# Reviewing a minibinder against a Microbacterium DUF2795 protein

The binder covers a largely helical surface of a DUF2795 domain-containing protein from Microbacterium, where a tryptophan and leucines lie among arginines. All structures and binding outcomes here are predictions, with no experiment behind them.

Target: MSPSPDLRRFLAEMEFPAAKDDLVREAIRDGLDRDDIAAIEQLRGYSYSARWQILTALRLGRPSADALVPA

Starting binder, 94 residues: SERRLERLKRLYNEQADEVLWSLDDEDISPEVLKDLGEALQNRDPELFKEVAEKILGRIKDPEKRERIREELSKVLEYMLMIREEERELERENN

Predicted complex (target, then binder):
Amino acid sequence: MSPSPDLRRFLAEMEFPAAKDDLVREAIRDGLDRDDIAAIEQLRGYSYSARWQILTALRLGRPSADALVPA
Amino acid sequence: SERRLERLKRLYNEQADEVLWSLDDEDISPEVLKDLGEALQNRDPELFKEVAEKILGRIKDPEKRERIREELSKVLEYMLMIREEERELERENN
């Protein structure tokens, strides 16, 4: 699943490494819609060292339980 | 130096971001996308080369294919530079 244009812009502006809680908080502050915030919340990792990790996880839909432990 | 290594890792991640953005509108199979993620995470040059060929084979537009080939080549280049910097640090510690 490709991220929405707003979600793509948000991710392009985030600094990494980033905690998932910070991603969610910033997404709410930036006014992303409910679907975009839910996509971030469905991520399995607690912290991400790079943006591409999030981009791949979002495109795979739901990450497998064992495959998306970041670094 | 450790500072150079961290800079190379940041550049690698930024180039990998560019690849994922360029592929956003391409139909990449979930299997190939999973392998790409694995190659990037482990910085595995052989798996990365294999995945890159699969990606390029699915892009019909020759101009876009060449742009993505260049982007993938830069990822591999940074991957190899990271490996060389790690070797240099080992030599300096001997």

The binder meets the target through its first two helices and the loop between them. Each trial mutates the running best, initially the starting design, and is compared with it.

## 1. L to R at position 40

If L to R at position 40 is engineered into this binder, the target is predicted to find it a far looser partner. L40, on the second helix, rests against target W52. The variant has no reliable docking, perhaps because a charged group suits this nonpolar contact poorly.

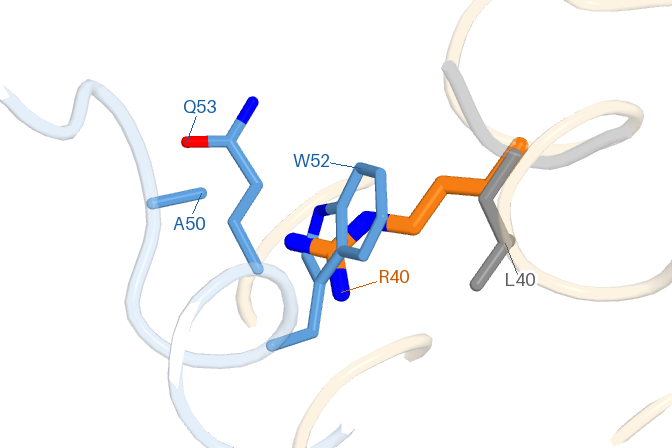
L to R at position 40, overlaid on the earlier pose near target A50, W52 and Q53, with the old side chain gray, the new orange and the target blue. Each close-up shows one of several predicted models, with close polar atoms joined by dashes; the text goes by what most predictions agree on, which may be fewer bonds.

## 2. A to Q at position 16, L to Q at position 40

The modeled complex suggests that A to Q at position 16 with L to Q at position 40 loosens binding. Both original residues touch target W52, from different helices. With polar amides in their place the pose is uncertain, and neither mutation can be singled out.

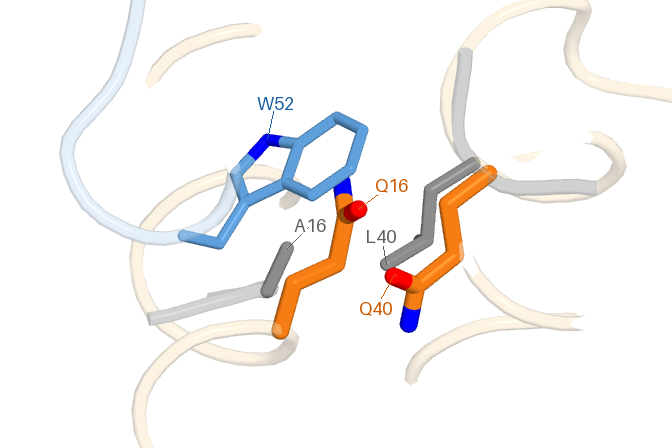
A to Q at position 16 and L to Q at position 40, beside target W52.

## 3. N to F at position 13

The binder is changed by N to F at position 13. What follows for predicted binding is severe impairment. N13, on the first helix, touches target A50 and W52 and hydrogen-bonds to W52. Phenylalanine is bulkier and cannot make that bond, which may explain why no dependable pose emerges.

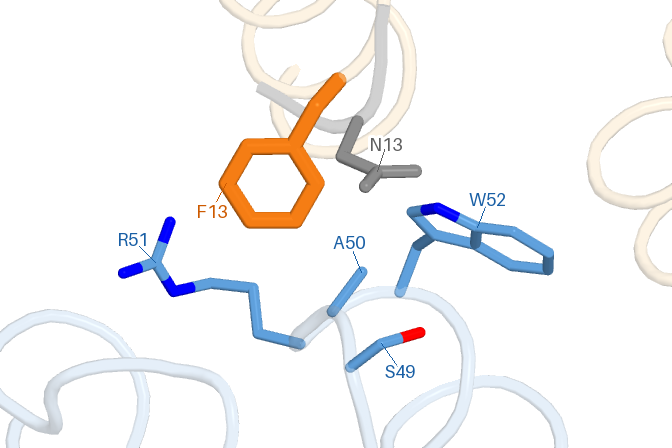
N to F at position 13, near target S49, A50, R51 and W52.

## 4. L to M at position 23

With L to M at position 23, the target is expected to find a looser partner. L23, on the first helix, makes a backbone hydrogen bond with target R59. Methionine could in principle keep it, so the contacts do not explain the loss or the uncertain docking.

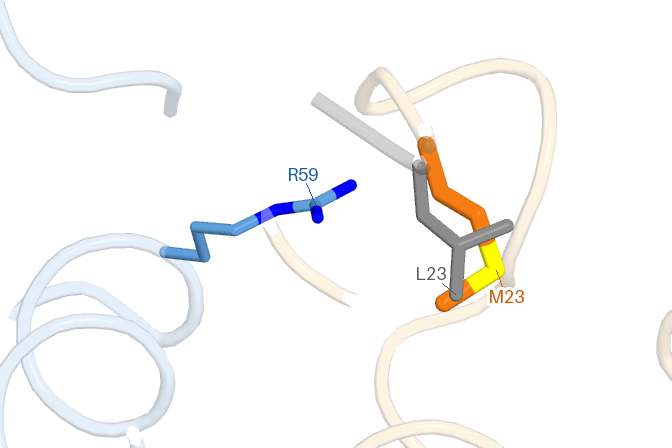
L to M at position 23, beside target R59.

## 5. L to F at position 33

The model suggests that L to F at position 33 loosens binding. L33, on the second helix, lies against target R59 and L60. The variant is not placed with confidence, possibly because a rigid ring is too large here.

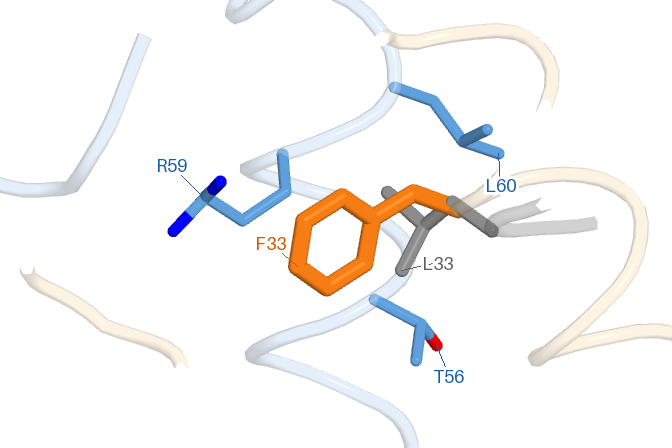
L to F at position 33, near target T56, R59 and L60.

## 6. A to Q at position 16

A to Q at position 16, now alone, greatly impairs predicted binding. A16 sets its methyl group against target W52, and a longer side chain probably crowds the ring, leaving no reliable pose. The contacts do not show why the pair in trial 2 does less harm.

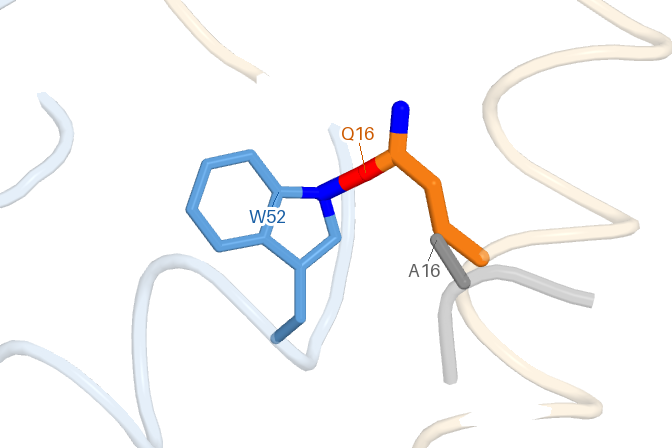
A to Q at position 16, beside target W52.

## 7. D to N at position 17, L to I at position 33

Given D to N at position 17 and L to I at position 33, the target is predicted to find a looser partner. D17 forms a salt bridge with target R51 and a hydrogen bond to the W52 backbone. Neutral asparagine cannot keep the salt bridge, a plausible cause, but isoleucine also reshapes the side chain facing target R59 and L60, and the pose is unresolved.

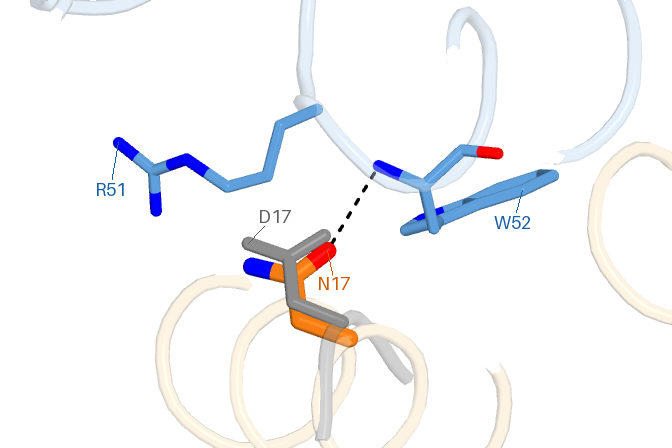
D to N at position 17, near target R51 and W52.

## 8. L to Q at position 33

The modeled complex suggests that L to Q at position 33 loosens binding sharply. No trustworthy pose remains. An amide is probably a poor substitute for leucine against target L60 and the hydrocarbon stem of R59.

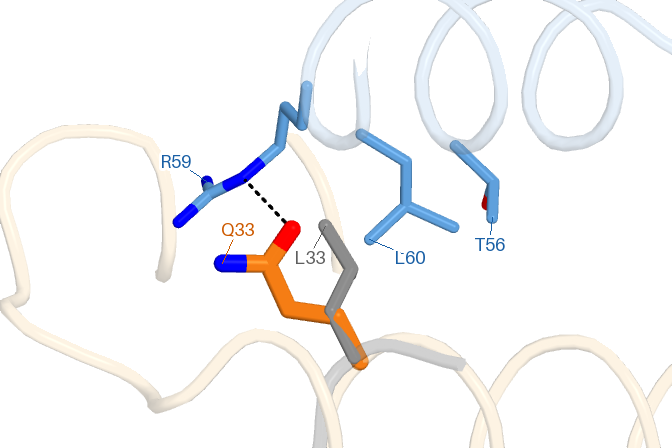
L to Q at position 33, near target T56, R59 and L60.

## 9. L to A at position 40

The binder takes L to A at position 40, and severe impairment of binding is predicted. The docking is again uncertain. Alanine is nonpolar but short, so contact with target W52 seems to need reach as well as hydrophobic character.

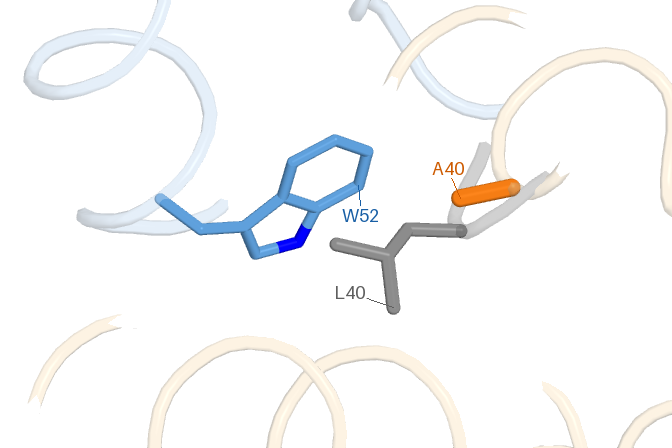
L to A at position 40, beside target W52.

## 10. E to A at position 90

With E to A at position 90, the target is expected to find an essentially unchanged partner. Neither residue makes lasting target contact from this spot on the fourth helix. Binder D24 loses its side-chain hydrogen bond to target S2, at no evident cost. The starting design remains the running best.

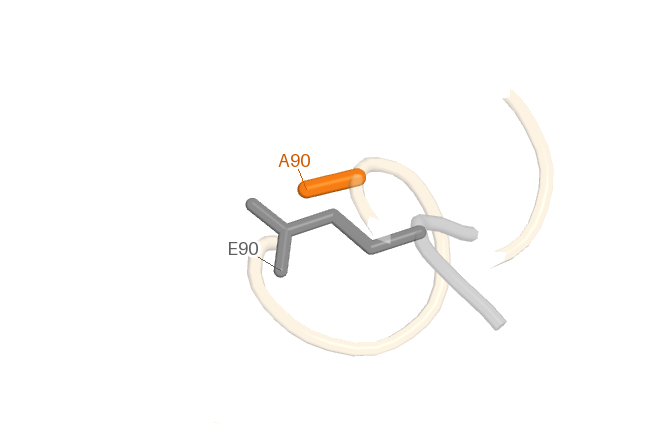
E to A at position 90, with no target residue close enough to draw.

## 11. L to M at position 20, L to I at position 33

The model suggests that L to M at position 20 with L to I at position 33 tightens binding. M20 keeps leucine's contacts with target W52, L55 and T56, while I33 adds T56 to R59 and L60. Binder W21 gains contact with target A12, and binder D24 gains a backbone hydrogen bond with R59 while losing its side-chain bond to S2.

Flexible methionine and branched isoleucine may fit around T56 better together, but neither is tested alone. Both carry forward in the new running best.

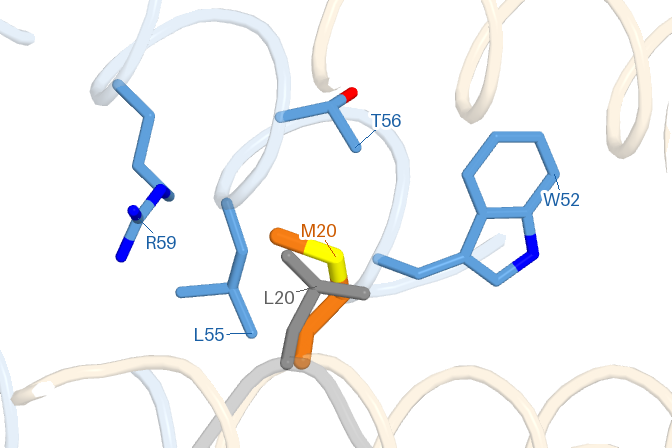
L to M at position 20, near target W52, L55, T56 and R59.

## 12. W to E at position 21

The binder is changed by W to E at position 21. What follows for predicted binding is impairment. W21, on the first helix, lies across target R8, A12, R51 and L55, whereas glutamate only grazes the arginines. Binder D24 also loses its backbone bond with R59. The ring's contacts are apparently surrendered without a salt bridge in return.

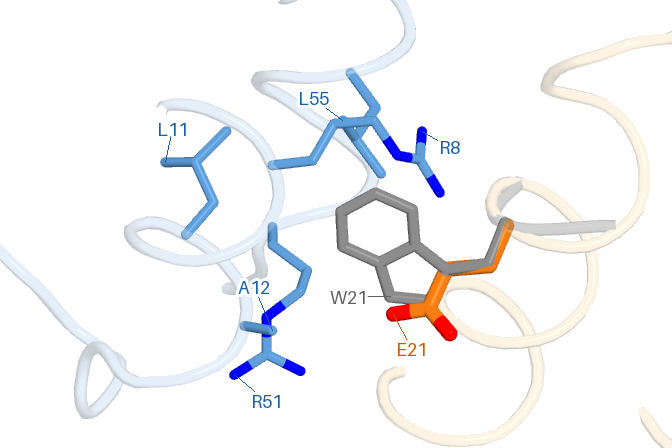
W to E at position 21, near target R8, A12, R51 and L55.

## 13. P to Y at position 30, I to V at position 33

If P to Y at position 30 and I to V at position 33 are engineered in, the target is predicted to find a looser partner. On the second helix, Y30 settles against target L60, which proline only brushes. V33 keeps isoleucine's partners, T56, R59 and L60. The contacts do not explain the loss, and either mutation could be responsible.

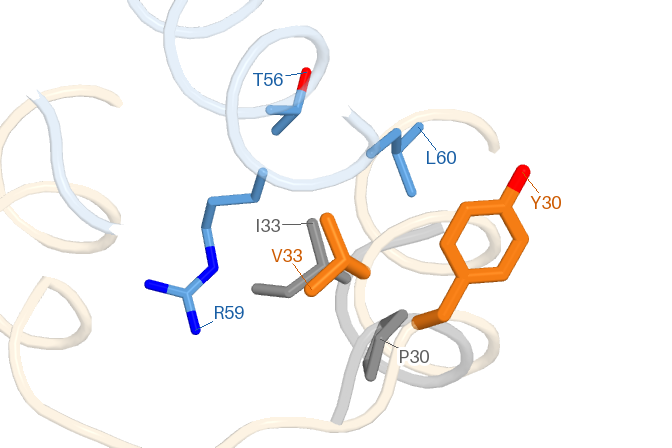
P to Y at position 30 and I to V at position 33, near target T56, R59 and L60.

## 14. M to E at position 20, D to E at position 24

The model suggests that M to E at position 20 with D to E at position 24 greatly loosens binding. The first puts charge against target W52, L55 and T56; the second lengthens the acid paired with target R8. Burying a charge seems the likelier problem, but the pose is unreliable and the effects cannot be separated.

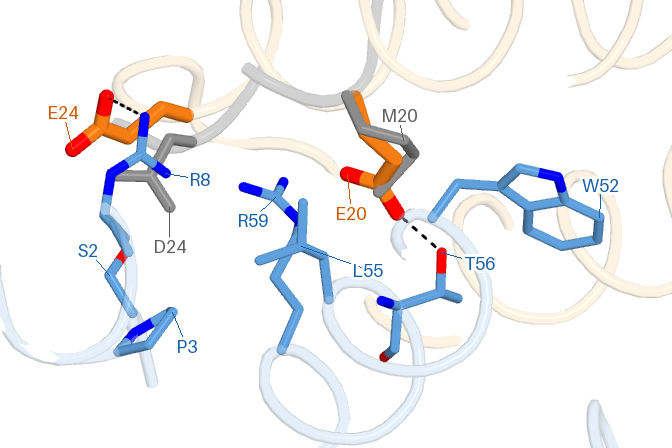
M to E at position 20 and D to E at position 24, near target R8, W52, L55 and T56.

## 15. L to M at position 40

L to M at position 40 has no net effect on predicted binding. Methionine preserves the contact with target W52, consistent with a need for a sizeable nonpolar side chain. The running best keeps L40.

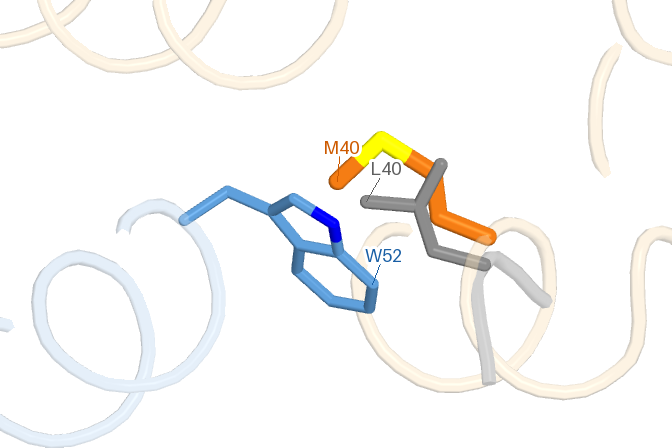
L to M at position 40, beside target W52.

## 16. N to W at position 13, E to Y at position 26

With N to W at position 13 and E to Y at position 26, the target is expected to find a far looser partner. N13 originally hydrogen-bonds to target W52, and loop residue E26 makes a backbone bond with target R59. The variant has no dependable pose. Crowding at position 13 would agree with trial 3, though tyrosine may contribute.

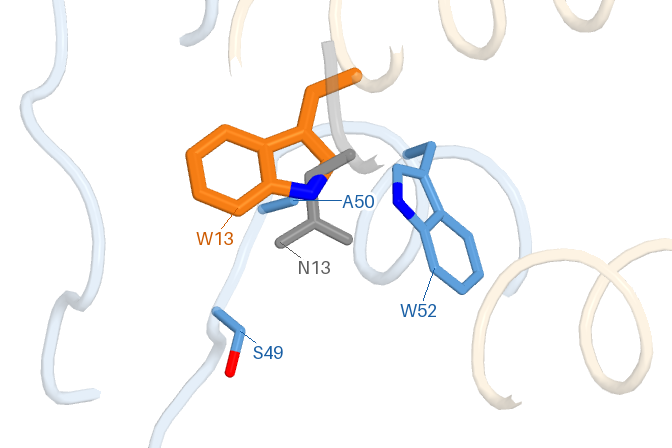
N to W at position 13, near target S49, A50 and W52.

## 17. W to D at position 21

The modeled complex suggests that W to D at position 21 tightens binding. Aspartate trades the ring's broad contact for salt bridges with target R8 and R51. Binder D17 gains contact with target W52, while binder D24 loses its backbone bond with R59. Since glutamate has the same charge yet fares worse, the shorter side chain probably positions its carboxylate better. D21 joins the running best.

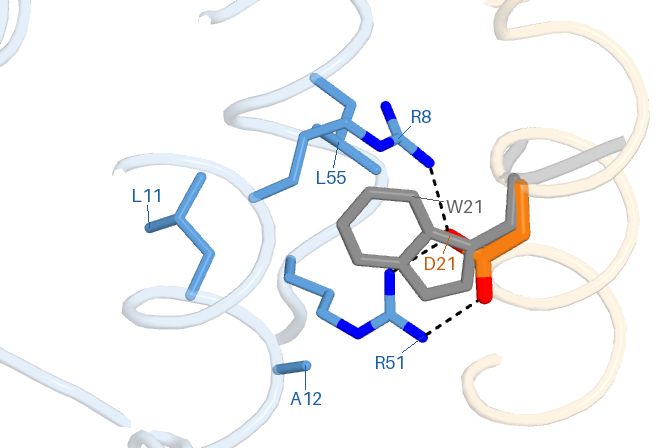
W to D at position 21, near target R8, A12, R51 and L55.

## 18. D to N at position 24

The binder is changed by D to N at position 24. What follows for predicted binding is enhancement. N24, on the first helix, still touches target R8 and keeps the backbone bond with S2, but a hydrogen bond to R8 replaces the salt bridge. With binder D21 already paired to R8, a neutral amide may ease repulsion between neighboring acids. N24 is carried forward.

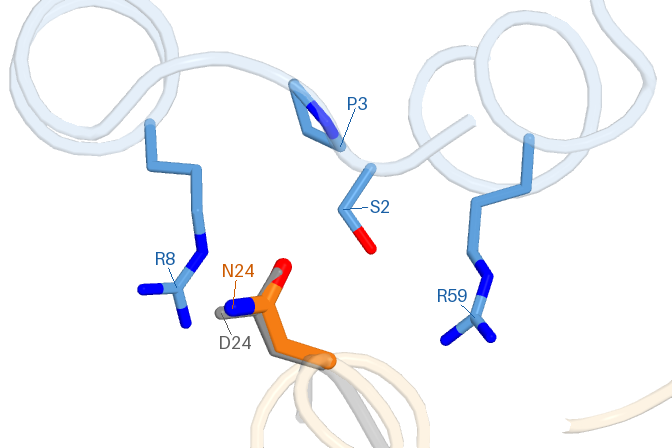
D to N at position 24, near target S2, P3, R8 and R59.

## What this target wants

The best design overall combines M20, D21, N24 and I33. It is predicted to bind far better than the start, with a confidently modeled interface.

Final binder: SERRLERLKRLYNEQADEVMDSLNDEDISPEVIKDLGEALQNRDPELFKEVAEKILGRIKDPEKRERIREELSKVLEYMLMIREEERELERENN

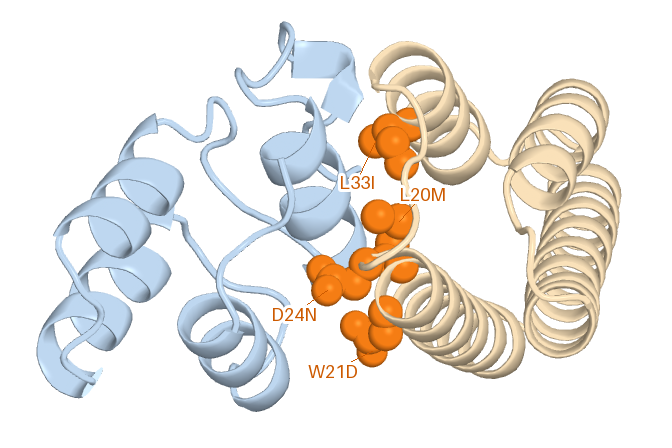
The final complex, with the target pale blue, the binder pale orange and side chains that differ from the start as orange spheres.

Around target W52, the predictions favor a small hydrogen-bonding residue at binder position 13, alanine at 16, and leucine or methionine at 40. Toward target L55, T56 and L60, they favor M20 and I33 as a pair. For target R8 and R51, they favor short acids at 17 and 21 beside a neutral amide at 24, though the evidence for 17 comes from a paired mutation. Binder L23 and E26 retain backbone bonds with target R59, and binder Q41 a hydrogen bond to Q53.

The predictions argue against aromatic bulk at 13 or 33, glutamine at 16 or 33, methionine at 23, glutamate at 21, and a charged or very short side chain at 40.